# A nanobody against bacterial 3-dehydroquinate dehydratase

The surface covered by this nanobody ran from a strand and its flanking loops across the target's C-terminal helix to a helix near the N terminus. It was largely nonpolar, with charged residues at its margins.

Target sequence: MAEIDARLQALGRELDVEVESFQTNHEGEMCERIHQAYADGVDAVLINAGAWTHYSYGIRDALAILPVPIVEIHMSNIHAREPFHHQSVFAEIAKGQICGFGTESYLLGLCAAVAATAQ

Starting nanobody: QVQLVETGGGSVQAGDSLTLSCAASERMDNILYMGWYRQVPGKEREPVAALIRLIGRRNYADSVEGRFTISRDNAKNTMYLRMSSLKPEDTAVYYCAALAEDPRGKFRVYWGQGTQVTVSS

Here is the predicted structure of the unmutated complex.
């Protein structure tokens, strides 16, 4: 994550945006961070929710209140393996899903988020 | 639905050059990124070269830097990968990818079907 964060910060400077990162293993903390992002007035969200992608309606509902683009990130191709990995509960609220590019998925996600906020 | 189509793969000797092309079946809008990936059987796809159109930057994997060049034809949304000084370890199926908006305005990654490059010693 430190390497990914550094690369996002560097790309953010090139794109003239500020990037803030947050990581947790606790679903409730993720929901609270999303609520704080709403209160802070962020312009877009990139989220890698891991396994929560397939079942967490709590995170989905938290994301749904954000009035800004949400870009879903996965390092692996979640559509290549087991059937339950094909489903994302975030699909209807996300501006896009980027998967299967390893750490590059984050950089592509930042590009998509910036382009989406310009619309 | 837009499909990406790779061409230019084939079998060559070490030291040779090849140029791969990637074209969309229909015009795509708001393309943010175009890139090349490769895959050896039993391994995950790995990035080879990328053009981040939003900032005009080209990135290359360390293993191909100085030997491969990504470029595009701005008028046709066609991307090229010129591969020179090819080595046996460059043998793989090469895929092109693009990040662009679908008709509903959602950003997606589009993949090609892949083209085989085989480099003999």

All structures and binding effects here were predicted, and none was measured. Numbering is sequential along each chain, rather than by an antibody scheme. Each mutant was built on and compared with the reference, the best design up to that point.

## Y to D at position 33

In CDR1, Y33 rested against target L108. Its replacement was computed to be unfavorable, and no reliable pose emerged. A short, charged aspartate was probably a poor partner for leucine.

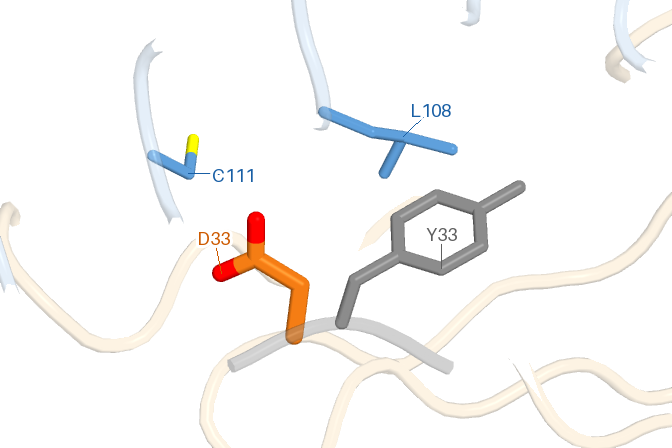
Y to D at position 33 near target L108 and C111, with the old side chain gray, the new one orange and target residues blue. These views use one predicted model apiece and draw its polar contacts as dashes; the text follows the consensus of the predictions, so the two can differ.

## E to Y at position 101 and G to A at position 105

In CDR3, E101 formed a salt bridge with target K95 and a hydrogen bond with target Q119, while the G105 backbone bonded to that same lysine. The pair was computed to be unfavorable. The complex could not be placed with confidence, and neither substitution could be singled out.

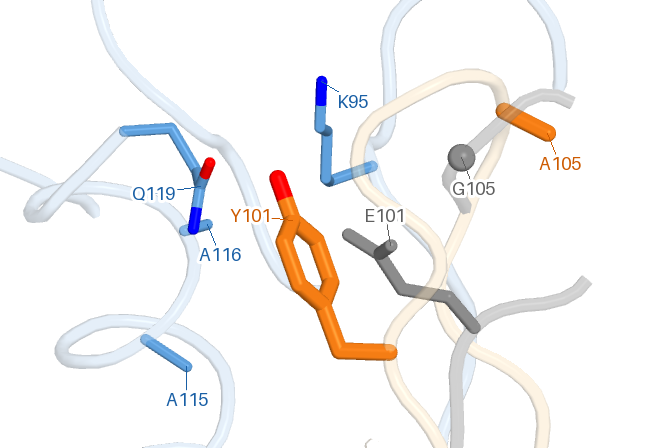
E to Y at position 101 and G to A at position 105, near target K95 and Q119.

## I to Y at position 52

I52 in CDR2 only grazed target C111. Tyrosine here was computed to be favorable and became part of the reference. It packed on C111 and hydrogen-bonded to target E104, suggesting that the longer side chain filled unused space and reached a polar partner. Binder F107 also gained a backbone bond to target Q97.

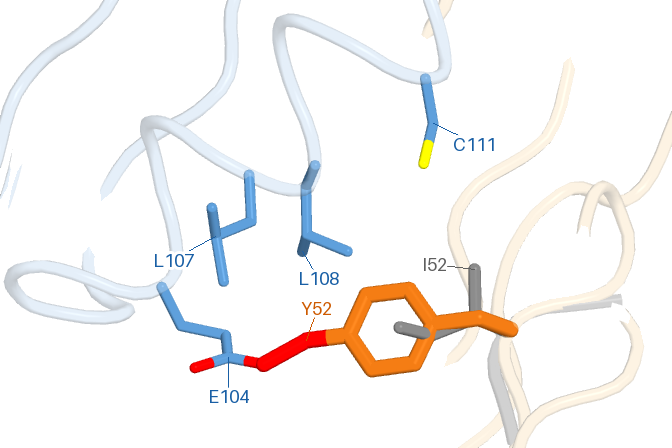
I to Y at position 52, with target E104, L108 and C111.

## V to T at position 109

V109 in CDR3 lay against target I98 and F101. This substitution was computed to be favorable and was carried forward. Threonine kept both contacts and added a hydrogen bond to the target's C99 backbone, probably because it offers a hydroxyl in nearly the shape of valine.

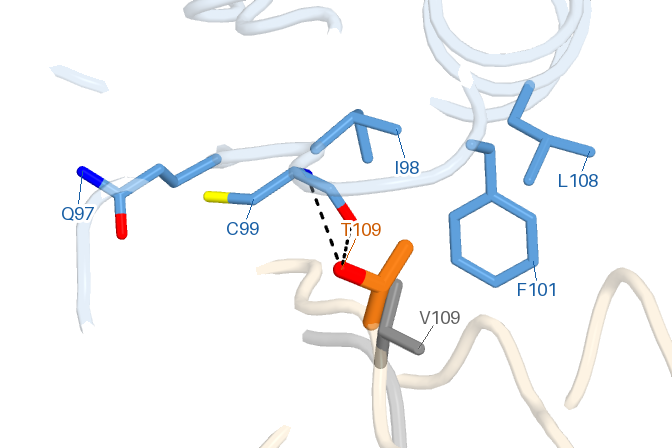
V to T at position 109, with target I98, C99 and F101.

## L to Y at position 54 and T to D at position 109

L54 in CDR2 touched target L15, C111 and V114, while T109 combined packing with its bond to target C99. Together, the substitutions were computed to be strongly unfavorable. Y54 kept target L15 but traded C111 and V114 for A115, and D109 kept the C99 bond but lost target I98. Either bulk between the helices or charge beside the strand could have been responsible.

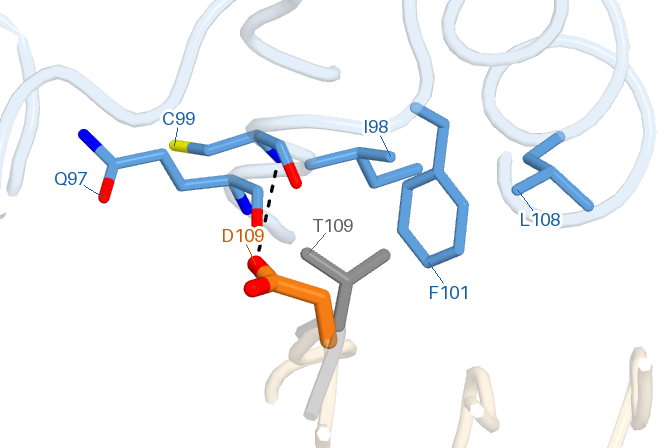
T to D at position 109, with target I98, C99 and F101.

## F to L at position 107

F107 in CDR3 made backbone bonds with target K95 and Q97, and its ring lay on target A112, A115 and A116. Leucine was computed to be highly unfavorable. It packed on target V71, K95, G96, I98 and A112, but lost A115, A116 and the Q97 bond. Apparently it could not span strand and helix as the ring had.

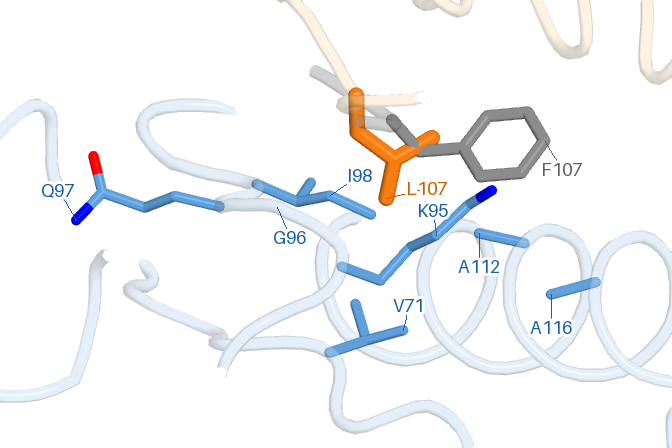
F to L at position 107, with target V71, K95, Q97, I98 and A112.

## F to S at position 107 and T to A at position 109

Both original residues packed on the target and bonded to its backbone, F107 at K95 and Q97, and T109 at C99. Shrinking them together was computed to be very unfavorable, leaving no dependable pose. Too much contact surface had probably gone, though the two effects could not be separated.

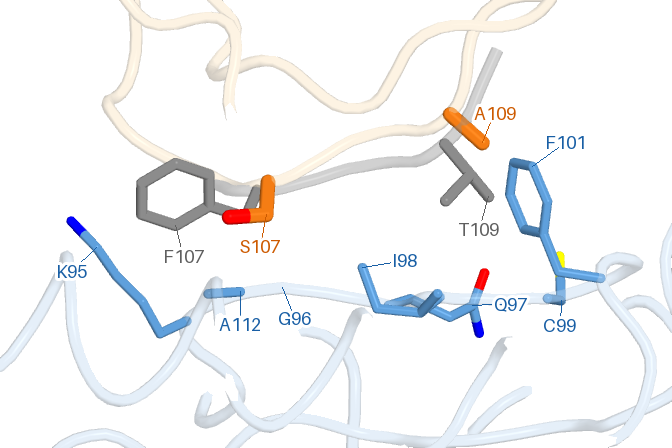
F to S at position 107 and T to A at position 109, with target K95, Q97, C99 and F101.

## L to Y at position 32 and L to E at position 99

L32 in CDR1 covered target C111, A112 and A115, and L99 in CDR3 touched target L108. This mutant was computed to be markedly unfavorable. It docked differently, with Y32 on target F101 and E99 against target G102 and T103, hydrogen-bonding to the latter. Added bulk, added charge or both may have displaced it.

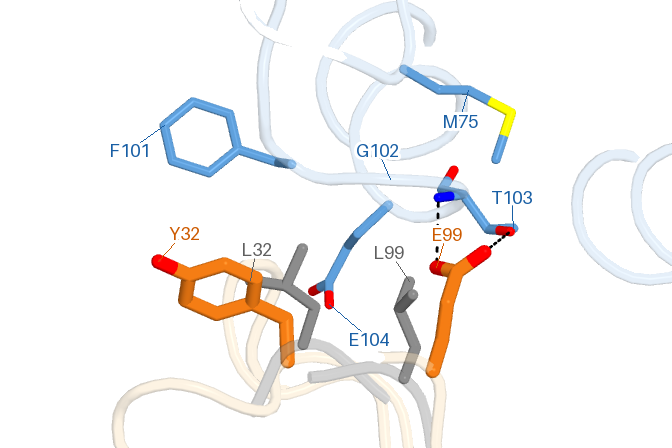
L to Y at position 32 and L to E at position 99, with the old binder laid onto the new pose near target F101, G102 and T103.

## I to F at position 55 and E to H at position 101

I55 in CDR2 leaned on target E14 and L15, and E101 bonded to target Q119. The combination was computed to be strongly unfavorable. With no trustworthy pose, the cause remained unresolved.

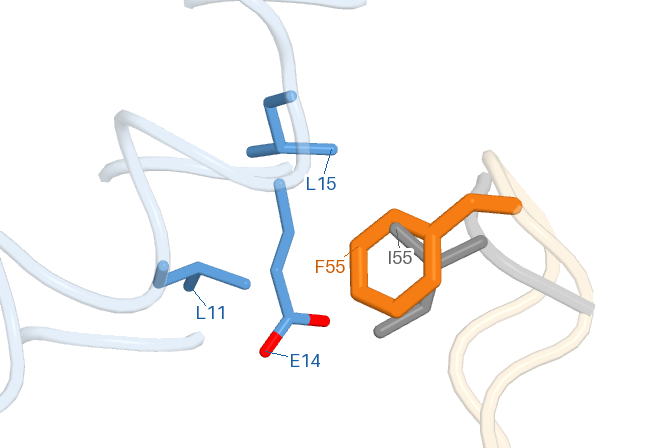
I to F at position 55, with target L11, E14 and L15.

## P to S at position 103

P103 in CDR3 had no persistent contact with the target. Serine was computed to be about neutral and was not retained. It made no steady contact either, which probably explained the tolerance.

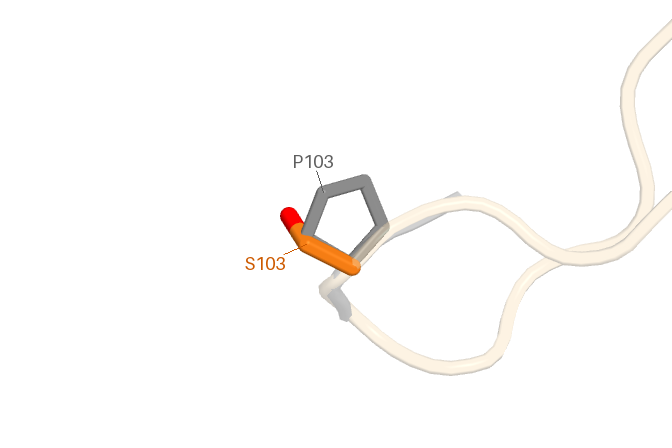
P to S at position 103, with no target residue close enough to draw.

## F to Y at position 107

F107 bridged the target's backbone at K95 and Q97 and its three helical alanines. With tyrosine, the computed result was essentially unchanged, and the reference stood. Y107 preserved all those contacts and added a hydrogen bond to target Q119. The ring seemed to matter more than the hydroxyl.

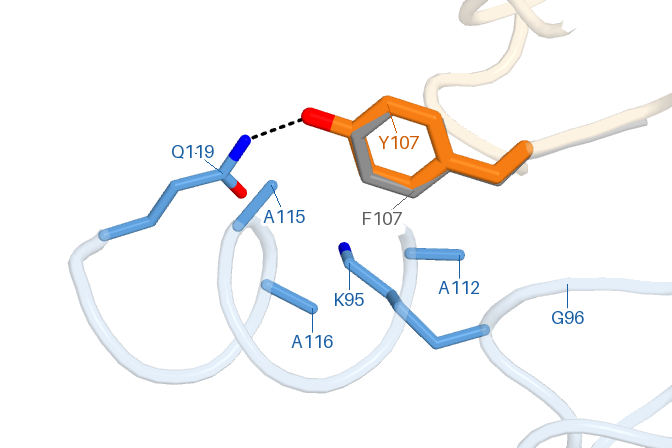
F to Y at position 107, with target K95, A112, A115, A116 and Q119.

## L to F at position 32

L32 sat on target C111, A112 and A115. Phenylalanine was computed to be highly unfavorable and gave no reliable pose. Its ring may have been too large for this close approach to the helix.

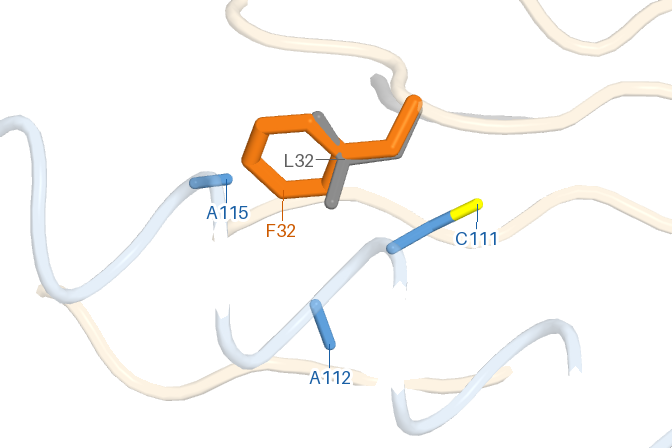
L to F at position 32, with target C111, A112 and A115.

## L to M at position 32

This mutant put a flexible, unbranched chain in place of the leucine on target C111, A112 and A115. It was computed to be very unfavorable. M32 touched only A115, which suggested that leucine's shape mattered as well as its hydrophobicity.

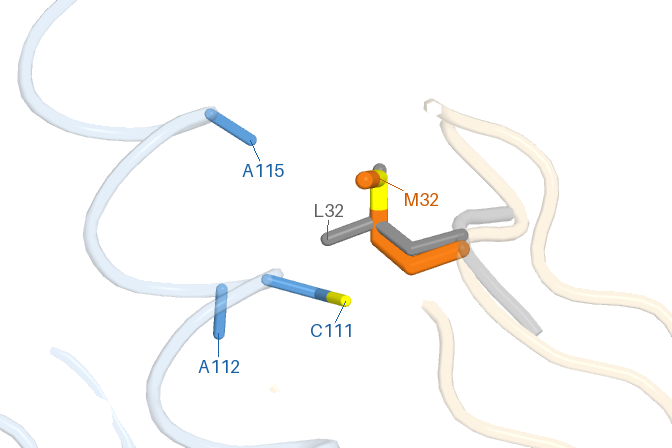
L to M at position 32, with target C111, A112 and A115.

## E to Q at position 101 and R to I at position 108

In CDR3, E101 bonded to target Q119, and R108 only brushed target Q97. The pair was computed to be favorable, and both entered the reference. Q101 kept the bond and I108 remained peripheral, while binder I55 gained target L11 and binder L99 gained target I98. The local contacts did not explain the improvement, and neither substitution was tested alone.

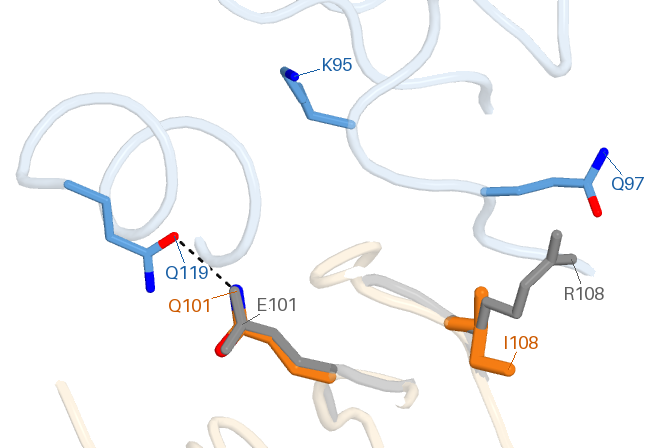
E to Q at position 101 and R to I at position 108, with target K95, Q97 and Q119.

## Y to F at position 33

By now Y33 packed on target F101 as well as L108. Removing its hydroxyl was computed to make little difference, so tyrosine stayed. F33 lost F101 but kept L108, suggesting that the ring supplied most of what was needed.

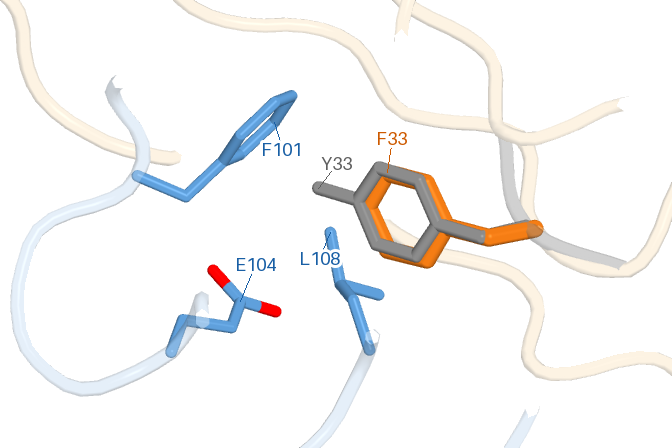
Y to F at position 33, with target F101 and L108.

## L to N at position 32

L32 still covered target C111, A112 and A115. Asparagine was computed to be strongly unfavorable, with no credible pose. Although similar in size, its amide probably found no suitable partner on this nonpolar patch.

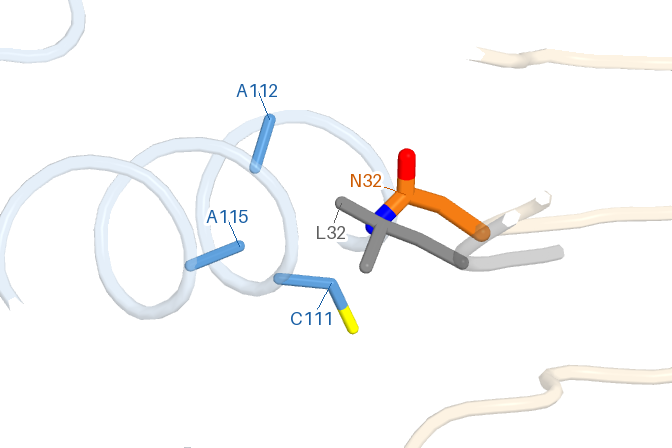
L to N at position 32, with target C111, A112 and A115.

## F to V at position 107

F107 still bonded to target K95 and Q97 and covered target A112, A115 and A116. The change to valine was computed to be markedly unfavorable. V107 kept the K95 bond and packed on target K95, G96 and I98, but lost the Q97 bond and all three alanines. It was probably too short to reach the helix.

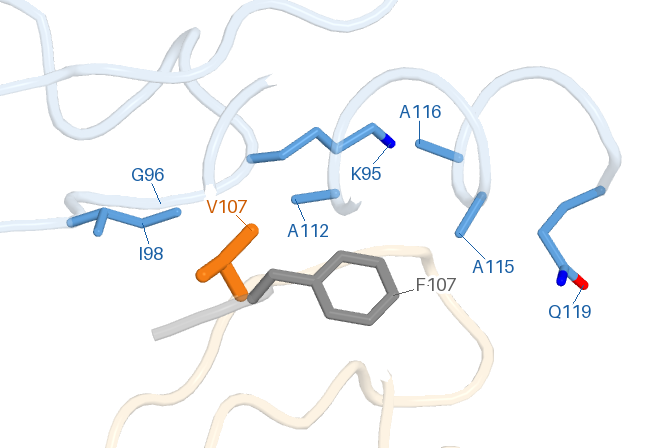
F to V at position 107, with target K95, G96, I98, A112, A115 and A116.

## Y to I at position 33 and G to V at position 105

Y33 lay on target F101 and L108, whereas G105 now scarcely touched target K95. This mutant was computed to be highly unfavorable, and its pose was uncertain. Loss of the ring, strain in CDR3 or both could have contributed.

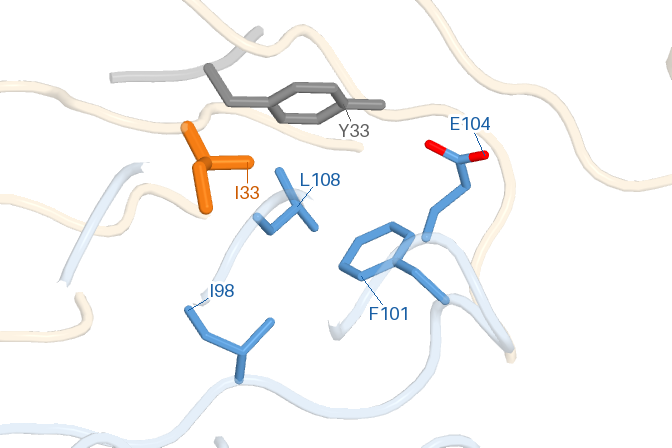
Y to I at position 33, with target I98, F101 and L108.

## The final design

The best design carried Y52, Q101, I108 and T109. It was computed to be far more favorable than the start, with a confidently predicted interface.

Final nanobody: QVQLVETGGGSVQAGDSLTLSCAASERMDNILYMGWYRQVPGKEREPVAALYRLIGRRNYADSVEGRFTISRDNAKNTMYLRMSSLKPEDTAVYYCAALAQDPRGKFITYWGQGTQVTVSS

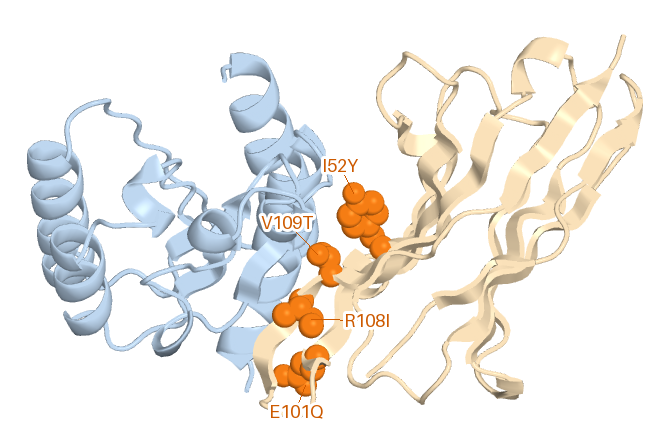
The final complex, with the target pale blue, the binder pale orange and side chains differing from the start as orange spheres.

## What this target wants from a binder

The predictions favored close nonpolar packing on the target's C-terminal helix. Binder position 32 needed leucine among the residues tried, and position 107 needed phenylalanine or tyrosine, which preserved the backbone bonds to target K95 and Q97. Position 33 suited an aromatic ring against target L108.

Hydroxyls were favored where they added a hydrogen bond alongside packing, with Y52 reaching target E104 and T109 reaching the target's C99 backbone. Binder L54, I55 and R57 held the N-terminal helix, L99 touched target I98 and L108, and Y37, A97 and W111 surrounded target F101, although none was varied alone. Q101 and I108 were favored as a pair.

The predictions argued against bulkier, unbranched or polar replacements at position 32, smaller aliphatic residues at 107, and aspartate at 33. Acidic residues at 99 and 109 also warranted caution, though each was tried only alongside another substitution.